Student: What surface does this nanobody cover on its target, the cell division protein ZapA from Prevotellaceae?

Target: MAEENNKLHIKLHVYDTDISVNVLRDDEAYYRRAAKLITDTVNTYAAVFKGRKTDKELLYMALIDIALRFEKESGRNDTAPYSDILGKLTSEIEEALK

Starting binder: QVQLVESGGGLVQAGDSLRLSCAASGRTISDYTMAWFRQAPGKEREFVAAIGWLFGITYYADSVRGRFTISKDNAKNTVNLRMNSLKSEDTAIYYCAAARYAPAGLRGPESAYDYWGQGTQVTVSS

Predicted structure:
Amino acid sequence: MAEENNKLHIKLHVYDTDISVNVLRDDEAYYRRAAKLITDTVNTYAAVFKGRKTDKELLYMALIDIALRFEKESGRNDTAPYSDILGKLTSEIEEALK
Amino acid sequence: QVQLVESGGGLVQAGDSLRLSCAASGRTISDYTMAWFRQAPGKEREFVAAIGWLFGITYYADSVRGRFTISKDNAKNTVNLRMNSLKSEDTAIYYCAAARYAPAGLRGPESAYDYWGQGTQVTVSS
């Protein structure tokens, strides 16, 4: 009840679909940026293929694109202190073995 | 930071083939859409070909489609442009460009690419 003023009902336009969601006020910008990223990515693949792919195929291509970016960045951020050290050591070892 | 260095340019006769190479350093190019642009004297730089960071999608300017082939060798950290059936109109400085996660295969403006090489001259004479 005291938390209700902290929520917004918004409509996101994502590619060809509107999705209604209730979000925290602090999160609204993230939702709108995500909707734009998805839409832009799908439209990019749609332009490349010019009707040669179904909307389902275009959506999966966009999903793989975005998910790979997330997985690559999450792997770095979750273990950044150790990953930086391990990456440096790996590079030094690889140079030494050449 | 990605540094790009083109090579393989030169003087050839119309009808000849040439292979340009772009060596990247600083980071691996596996996450990068790579492109070739070219600039003839007195003209604006124009798009030639691109290969996407994902799915291996390629895109070509209409003027080179069927004659040029772009390829990417992630193991050697290079991108190549094989140019067949060269014409005098292909005379230009050829530039390698890179953009991280840029959508594959779209003919993009120069502003979509963050990193550029210094260029290699290709001259096609009759």

Tutor: A mostly helical face with hydrophobic and charged patches. The structures and binding effects here are all computed, not measured. Numbering runs sequentially along each chain, with no antibody scheme. Each mutant is compared with the baseline, the best binder so far.

Student: Do L54N and F55L together, in the binder's CDR2, affect binding?

Tutor: They seem to: predicted binding weakens. Originally, L54 packs against the target's I64 and D65, and F55 against its Y45, M61 and I64. The mutant has no reliable pose; added polarity and a lost ring could both hurt.

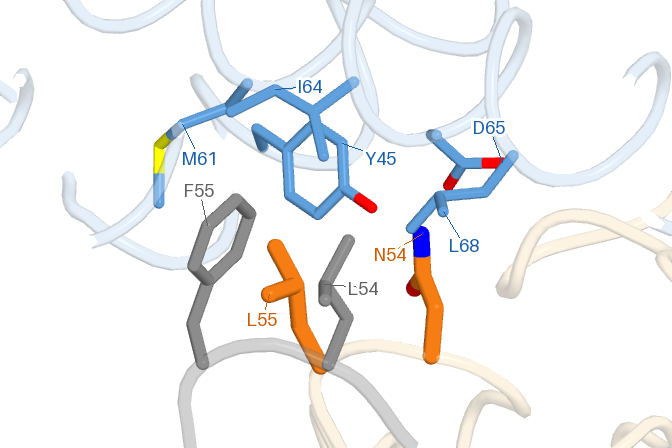
L54N and F55L near target Y45, M61, I64 and D65, with old side chains gray, new ones orange and target residues blue. Throughout, dashed lines are the polar contacts of just the one model drawn; the text goes by what most predictions agree on, which may be fewer bonds.

Student: Would you expect W53Q to destabilise the complex?

Tutor: Yes, it is likely destabilised. In CDR2, W53 lies against the target's D65, L68 and R69. The mutant's placement is uncertain, but glutamine probably cannot replace that broad ring.

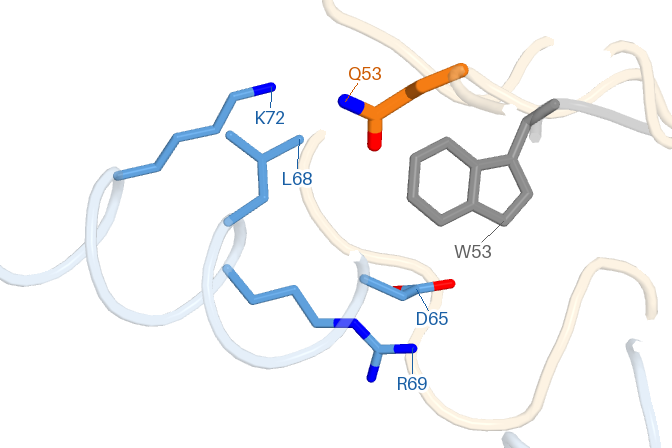
W53Q near target D65, L68, R69 and K72.

Student: Does L54F bind less or more avidly than the baseline?

Tutor: Less avidly, by prediction, with no dependable pose. Phenylalanine is hydrophobic like leucine, but may be too bulky beside the target's I64 and D65.

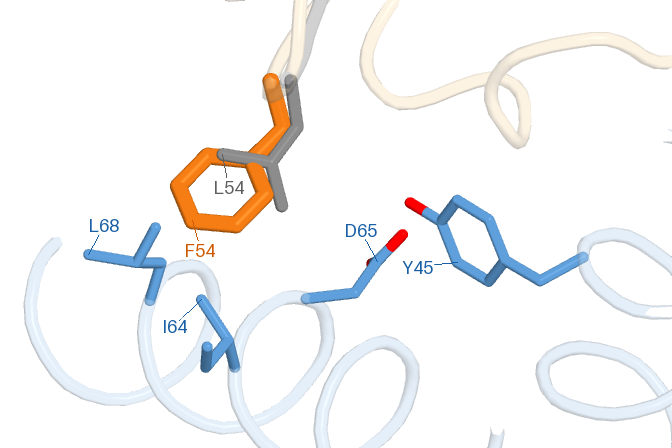
L54F overlaid on the baseline pose, near target I64 and D65.

Student: Tell me whether F55V with Y101F affects binding.

Tutor: Predicted binding weakens, and the pose is unresolved. Valine offers the target's hydrophobic patch less surface. CDR3's Y101, which packs against target R69 and makes a backbone hydrogen bond to it, loses its hydroxyl. Either could matter.

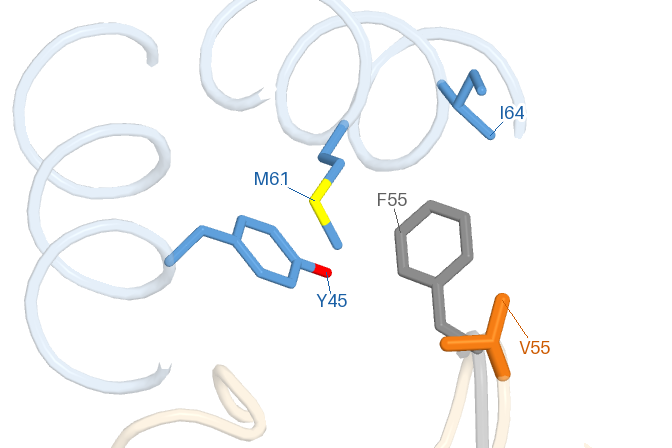
F55V overlaid on the baseline pose, near target Y45, M61 and I64.

Student: Would F55L alone destabilise the complex?

Tutor: Yes, it likely does. No clear pose emerges, but leucine is hydrophobic too, so the target's Y45, M61 and I64 seem to prefer a large, flat ring.

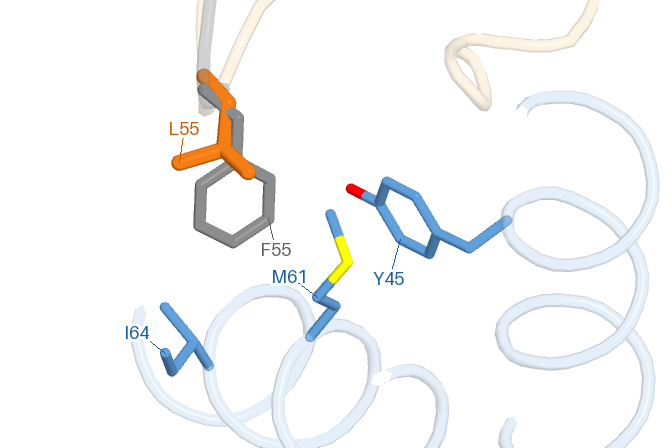
F55L overlaid on the baseline pose, near target Y45, M61 and I64.

Student: Does I57N bind less or more avidly?

Tutor: About equally, as modelled, so the baseline stays. CDR2's I57 touches the target's Y45, V48 and F49. Asparagine cannot be placed reliably, and the contacts don't explain this tolerance.

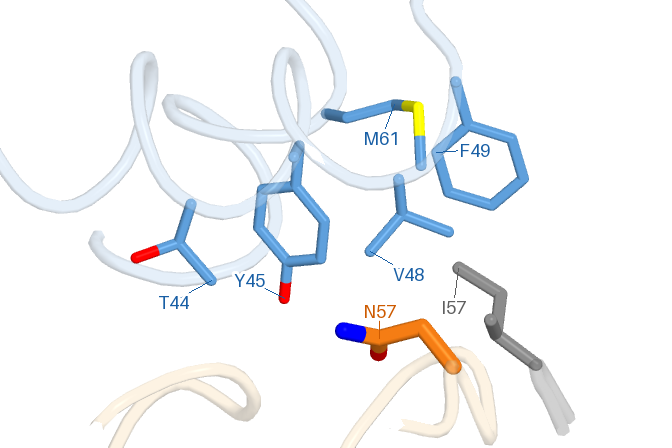
I57N near target Y45, V48 and F49.

Student: Does W53T affect binding?

Tutor: It seems to: computed binding weakens, without a settled pose. Threonine is probably too short to span the target's D65, L68 and R69.

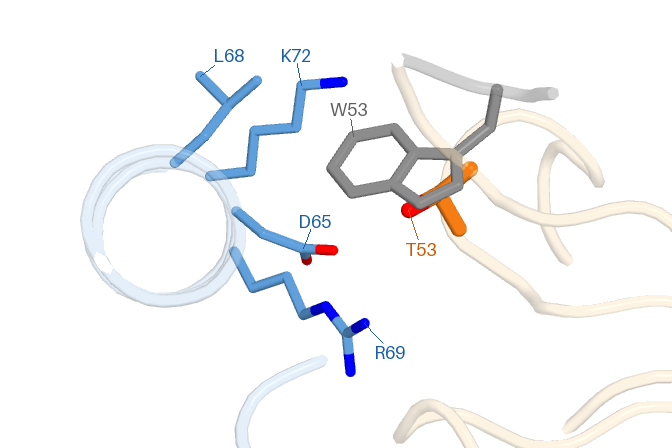
W53T near target D65, L68 and R69.

Student: Would you expect W53S with R100D to destabilise the complex?

Tutor: Yes, probably, and the pose is uncertain. Besides losing the ring, the binder loses CDR3 R100's salt bridge to target E73, though also its like-charge proximity to target R76. The mutations' effects cannot be separated.

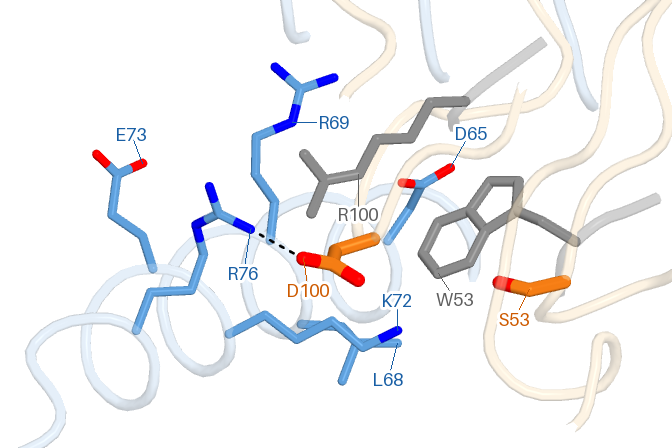
W53S and R100D near target D65, L68, R69, E73 and R76.

Student: Does P103D bind less or more avidly?

Tutor: About equally, in the prediction. CDR3's P103 rests on the target's T44, whereas aspartate sits near its D65. Those like charges should repel, yet no net cost is evident.

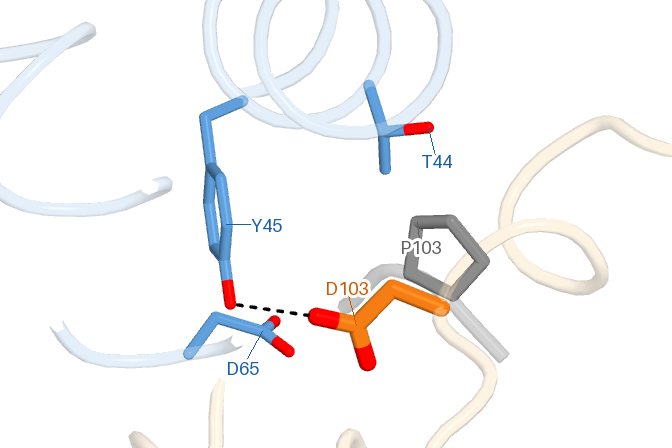
P103D near target T44, Y45 and D65.

Student: Tell me whether L54A with A102N affects binding.

Tutor: Predicted binding improves, making this the baseline. Where leucine presses on the target's I64 and D65, alanine just grazes Y45, D65 and L68. Position 102, in CDR3, has no persistent contact either way. Binder W53 gains a hydrogen bond to target D65 and packing on K72, while binder I57 leaves target V48. Less bulk may let CDR2 resettle, but neither mutation is isolated.

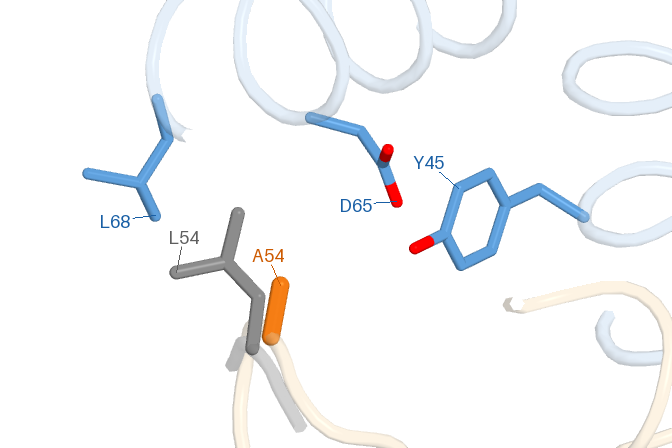
L54A near target Y45, D65 and L68, with the old binder overlaid on the new pose.

Student: Would W53T with P103Q destabilise the complex?

Tutor: Yes, severely, by prediction, leaving no trustworthy pose. W53's packing and hydrogen bond are at stake, as is P103's contact, now with target Y45. W53T alone is unfavorable earlier, so glutamine's share is unclear.

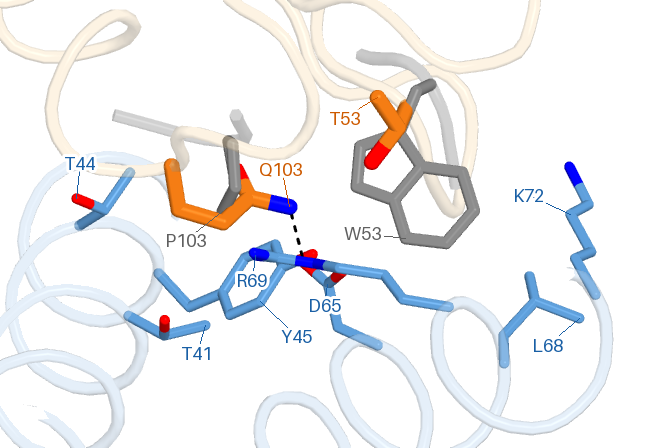
W53T and P103Q near target Y45, D65, L68, R69 and K72.

Student: Does P103T bind less or more avidly?

Tutor: More avidly, as modelled, and it becomes the baseline. Proline touches the target's Y45; threonine packs against T44 and Y45 and hydrogen-bonds to D65. Its methyl and hydroxyl seem to suit this mixed surface. Meanwhile, binder W53 loses its hydrogen bond to D65, and binder R100 no longer sits near target R76.

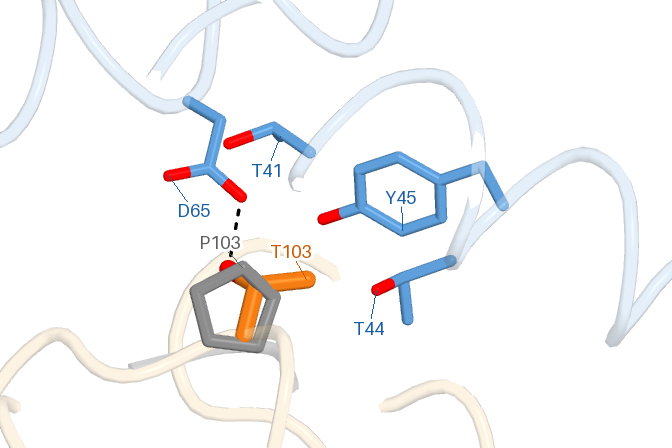
P103T near target T44, Y45 and D65, with the old binder overlaid on the new pose.

Student: Does Y101S affect binding?

Tutor: Predicted binding weakens sharply, with no reliable placement. Y101 now lies against the target's R69, K72 and E73, hydrogen-bonding to E73. Serine keeps a hydroxyl but presumably lacks the reach and surface to engage those long side chains.

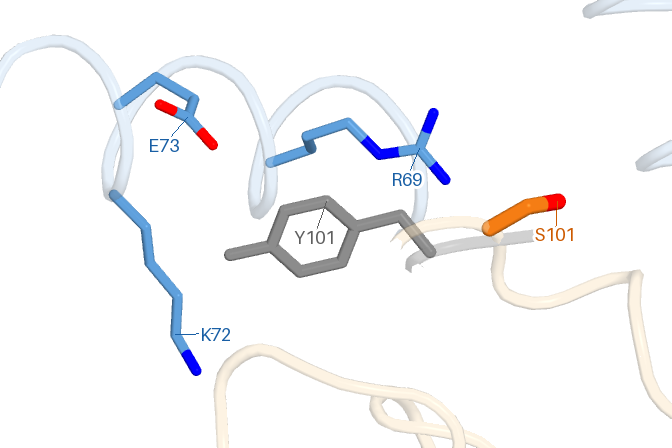
Y101S near target R69, K72 and E73.

Student: Would you expect G56D with N102P to destabilise the complex?

Tutor: Yes, likely by a lot. CDR2's position 56 has no lasting contact before or after, proline merely brushes target R69, and the binder's framework R65 even loses its like-charge proximity to target K50. Contacts don't explain the loss; replacing glycine or adding proline might distort a loop.

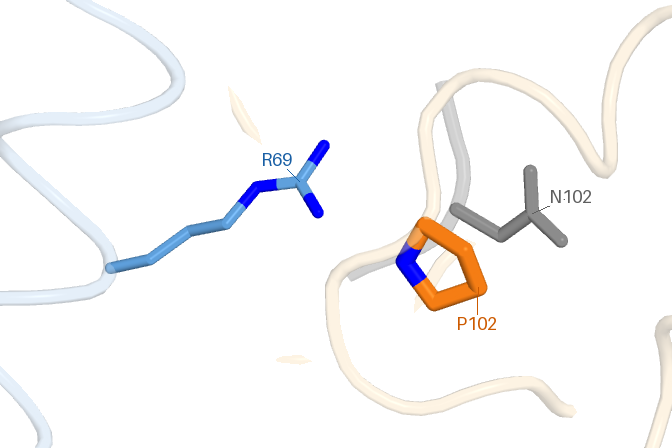
N102P near target R69.

Student: Does A104S bind less or more avidly?

Tutor: About equally, by prediction. Both residues at this CDR3 position only skim the target's T44, so the hydroxyl seems to add little.

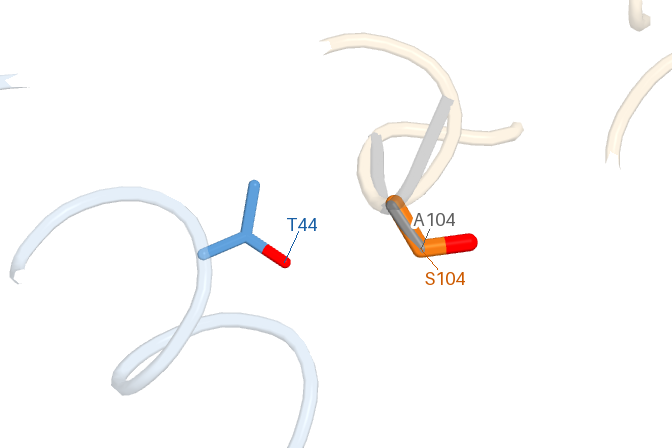
A104S near target T44.

Student: Tell me whether D31N with Y101D affects binding.

Tutor: Computed binding weakens greatly, and the pose is unresolved. Asparagine lacks the charge for CDR1 D31's salt bridge to target K72, while aspartate replaces the ring beside the target's acidic E73. Given Y101S, ring loss might suffice.

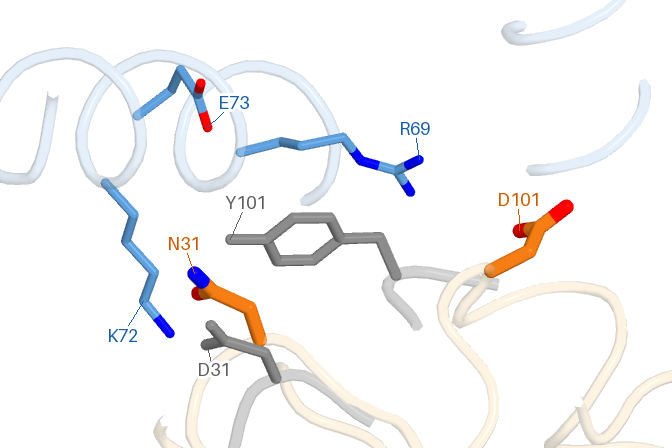
D31N and Y101D near target R69, K72 and E73.

Student: Would R107L destabilise the complex?

Tutor: No, it is likely stabilised, and this becomes the baseline. Both residues at this CDR3 position pack against the target's T44 and A47. Leucine plausibly suits these small, uncharged neighbours because it has no charge to strip of water.

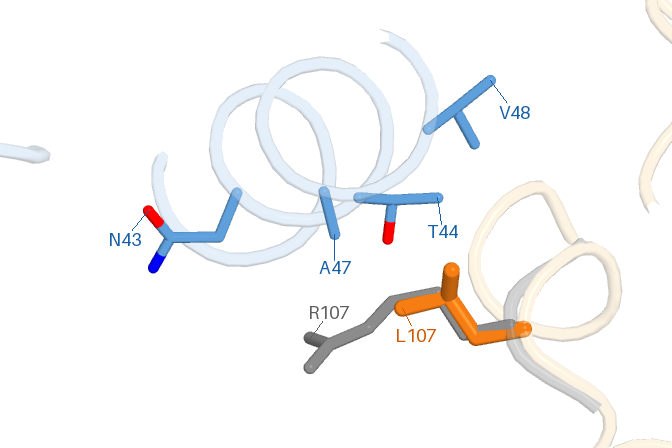
R107L near target T44 and A47.

Student: Does I29L with A104S bind less or more avidly?

Tutor: About equally, as modelled, so the baseline stays. CDR1's position 29 makes no stable contact either way. Serine grazes the target's D40 as well as T44, and binder R100 again approaches the like-charged target R76.

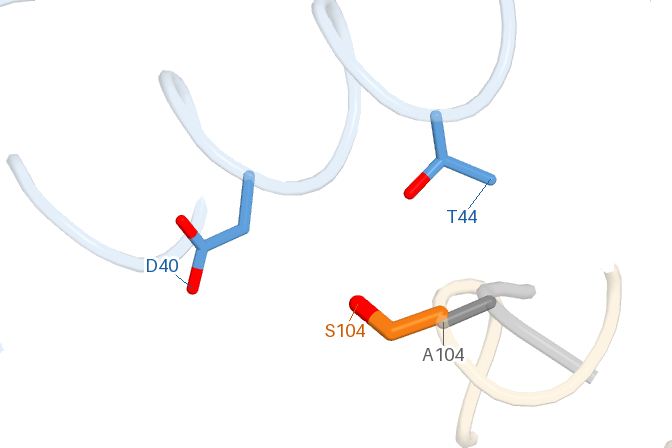
A104S near target D40 and T44.

Student: Which design is best overall?

Tutor: The one carrying L54A, A102N, P103T and R107L. It is predicted to bind far better than the start, with moderate confidence in its interface.

Final binder: QVQLVESGGGLVQAGDSLRLSCAASGRTISDYTMAWFRQAPGKEREFVAAIGWAFGITYYADSVRGRFTISKDNAKNTVNLRMNSLKSEDTAIYYCAAARYNTAGLLGPESAYDYWGQGTQVTVSS

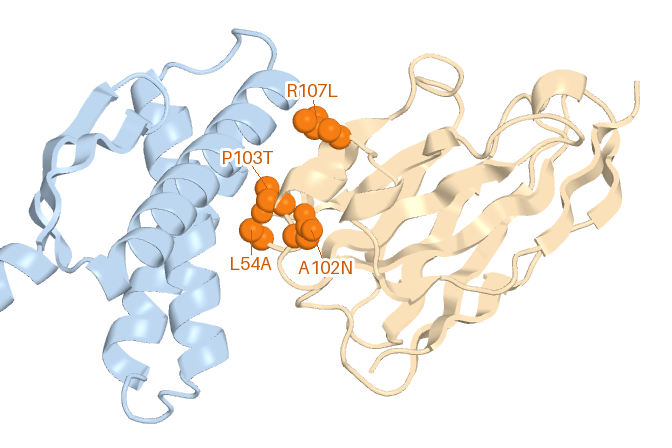
The final complex, target pale blue and binder pale orange, with side chains that differ from the start as orange spheres.

Student: What does this target want from a binder?

Tutor: The predictions favor large aromatics at three binder positions: W53 across the target's D65, L68, R69 and K72; F55 on its Y45, M61 and I64; and Y101 along its R69, K72 and E73. They favor threonine at 103, packing while hydrogen-bonding to target D65, and leucine over arginine at 107. Position 54 seems to suit something small, although alanine appears only alongside A102N. Binder D31 keeps its salt bridge to target K72, but its individual value is untested.

Positions 29, 57 and 104 appear to tolerate the changes tried. The predictions argue against shrinking the three aromatics, enlarging position 54, or combining G56D with N102P.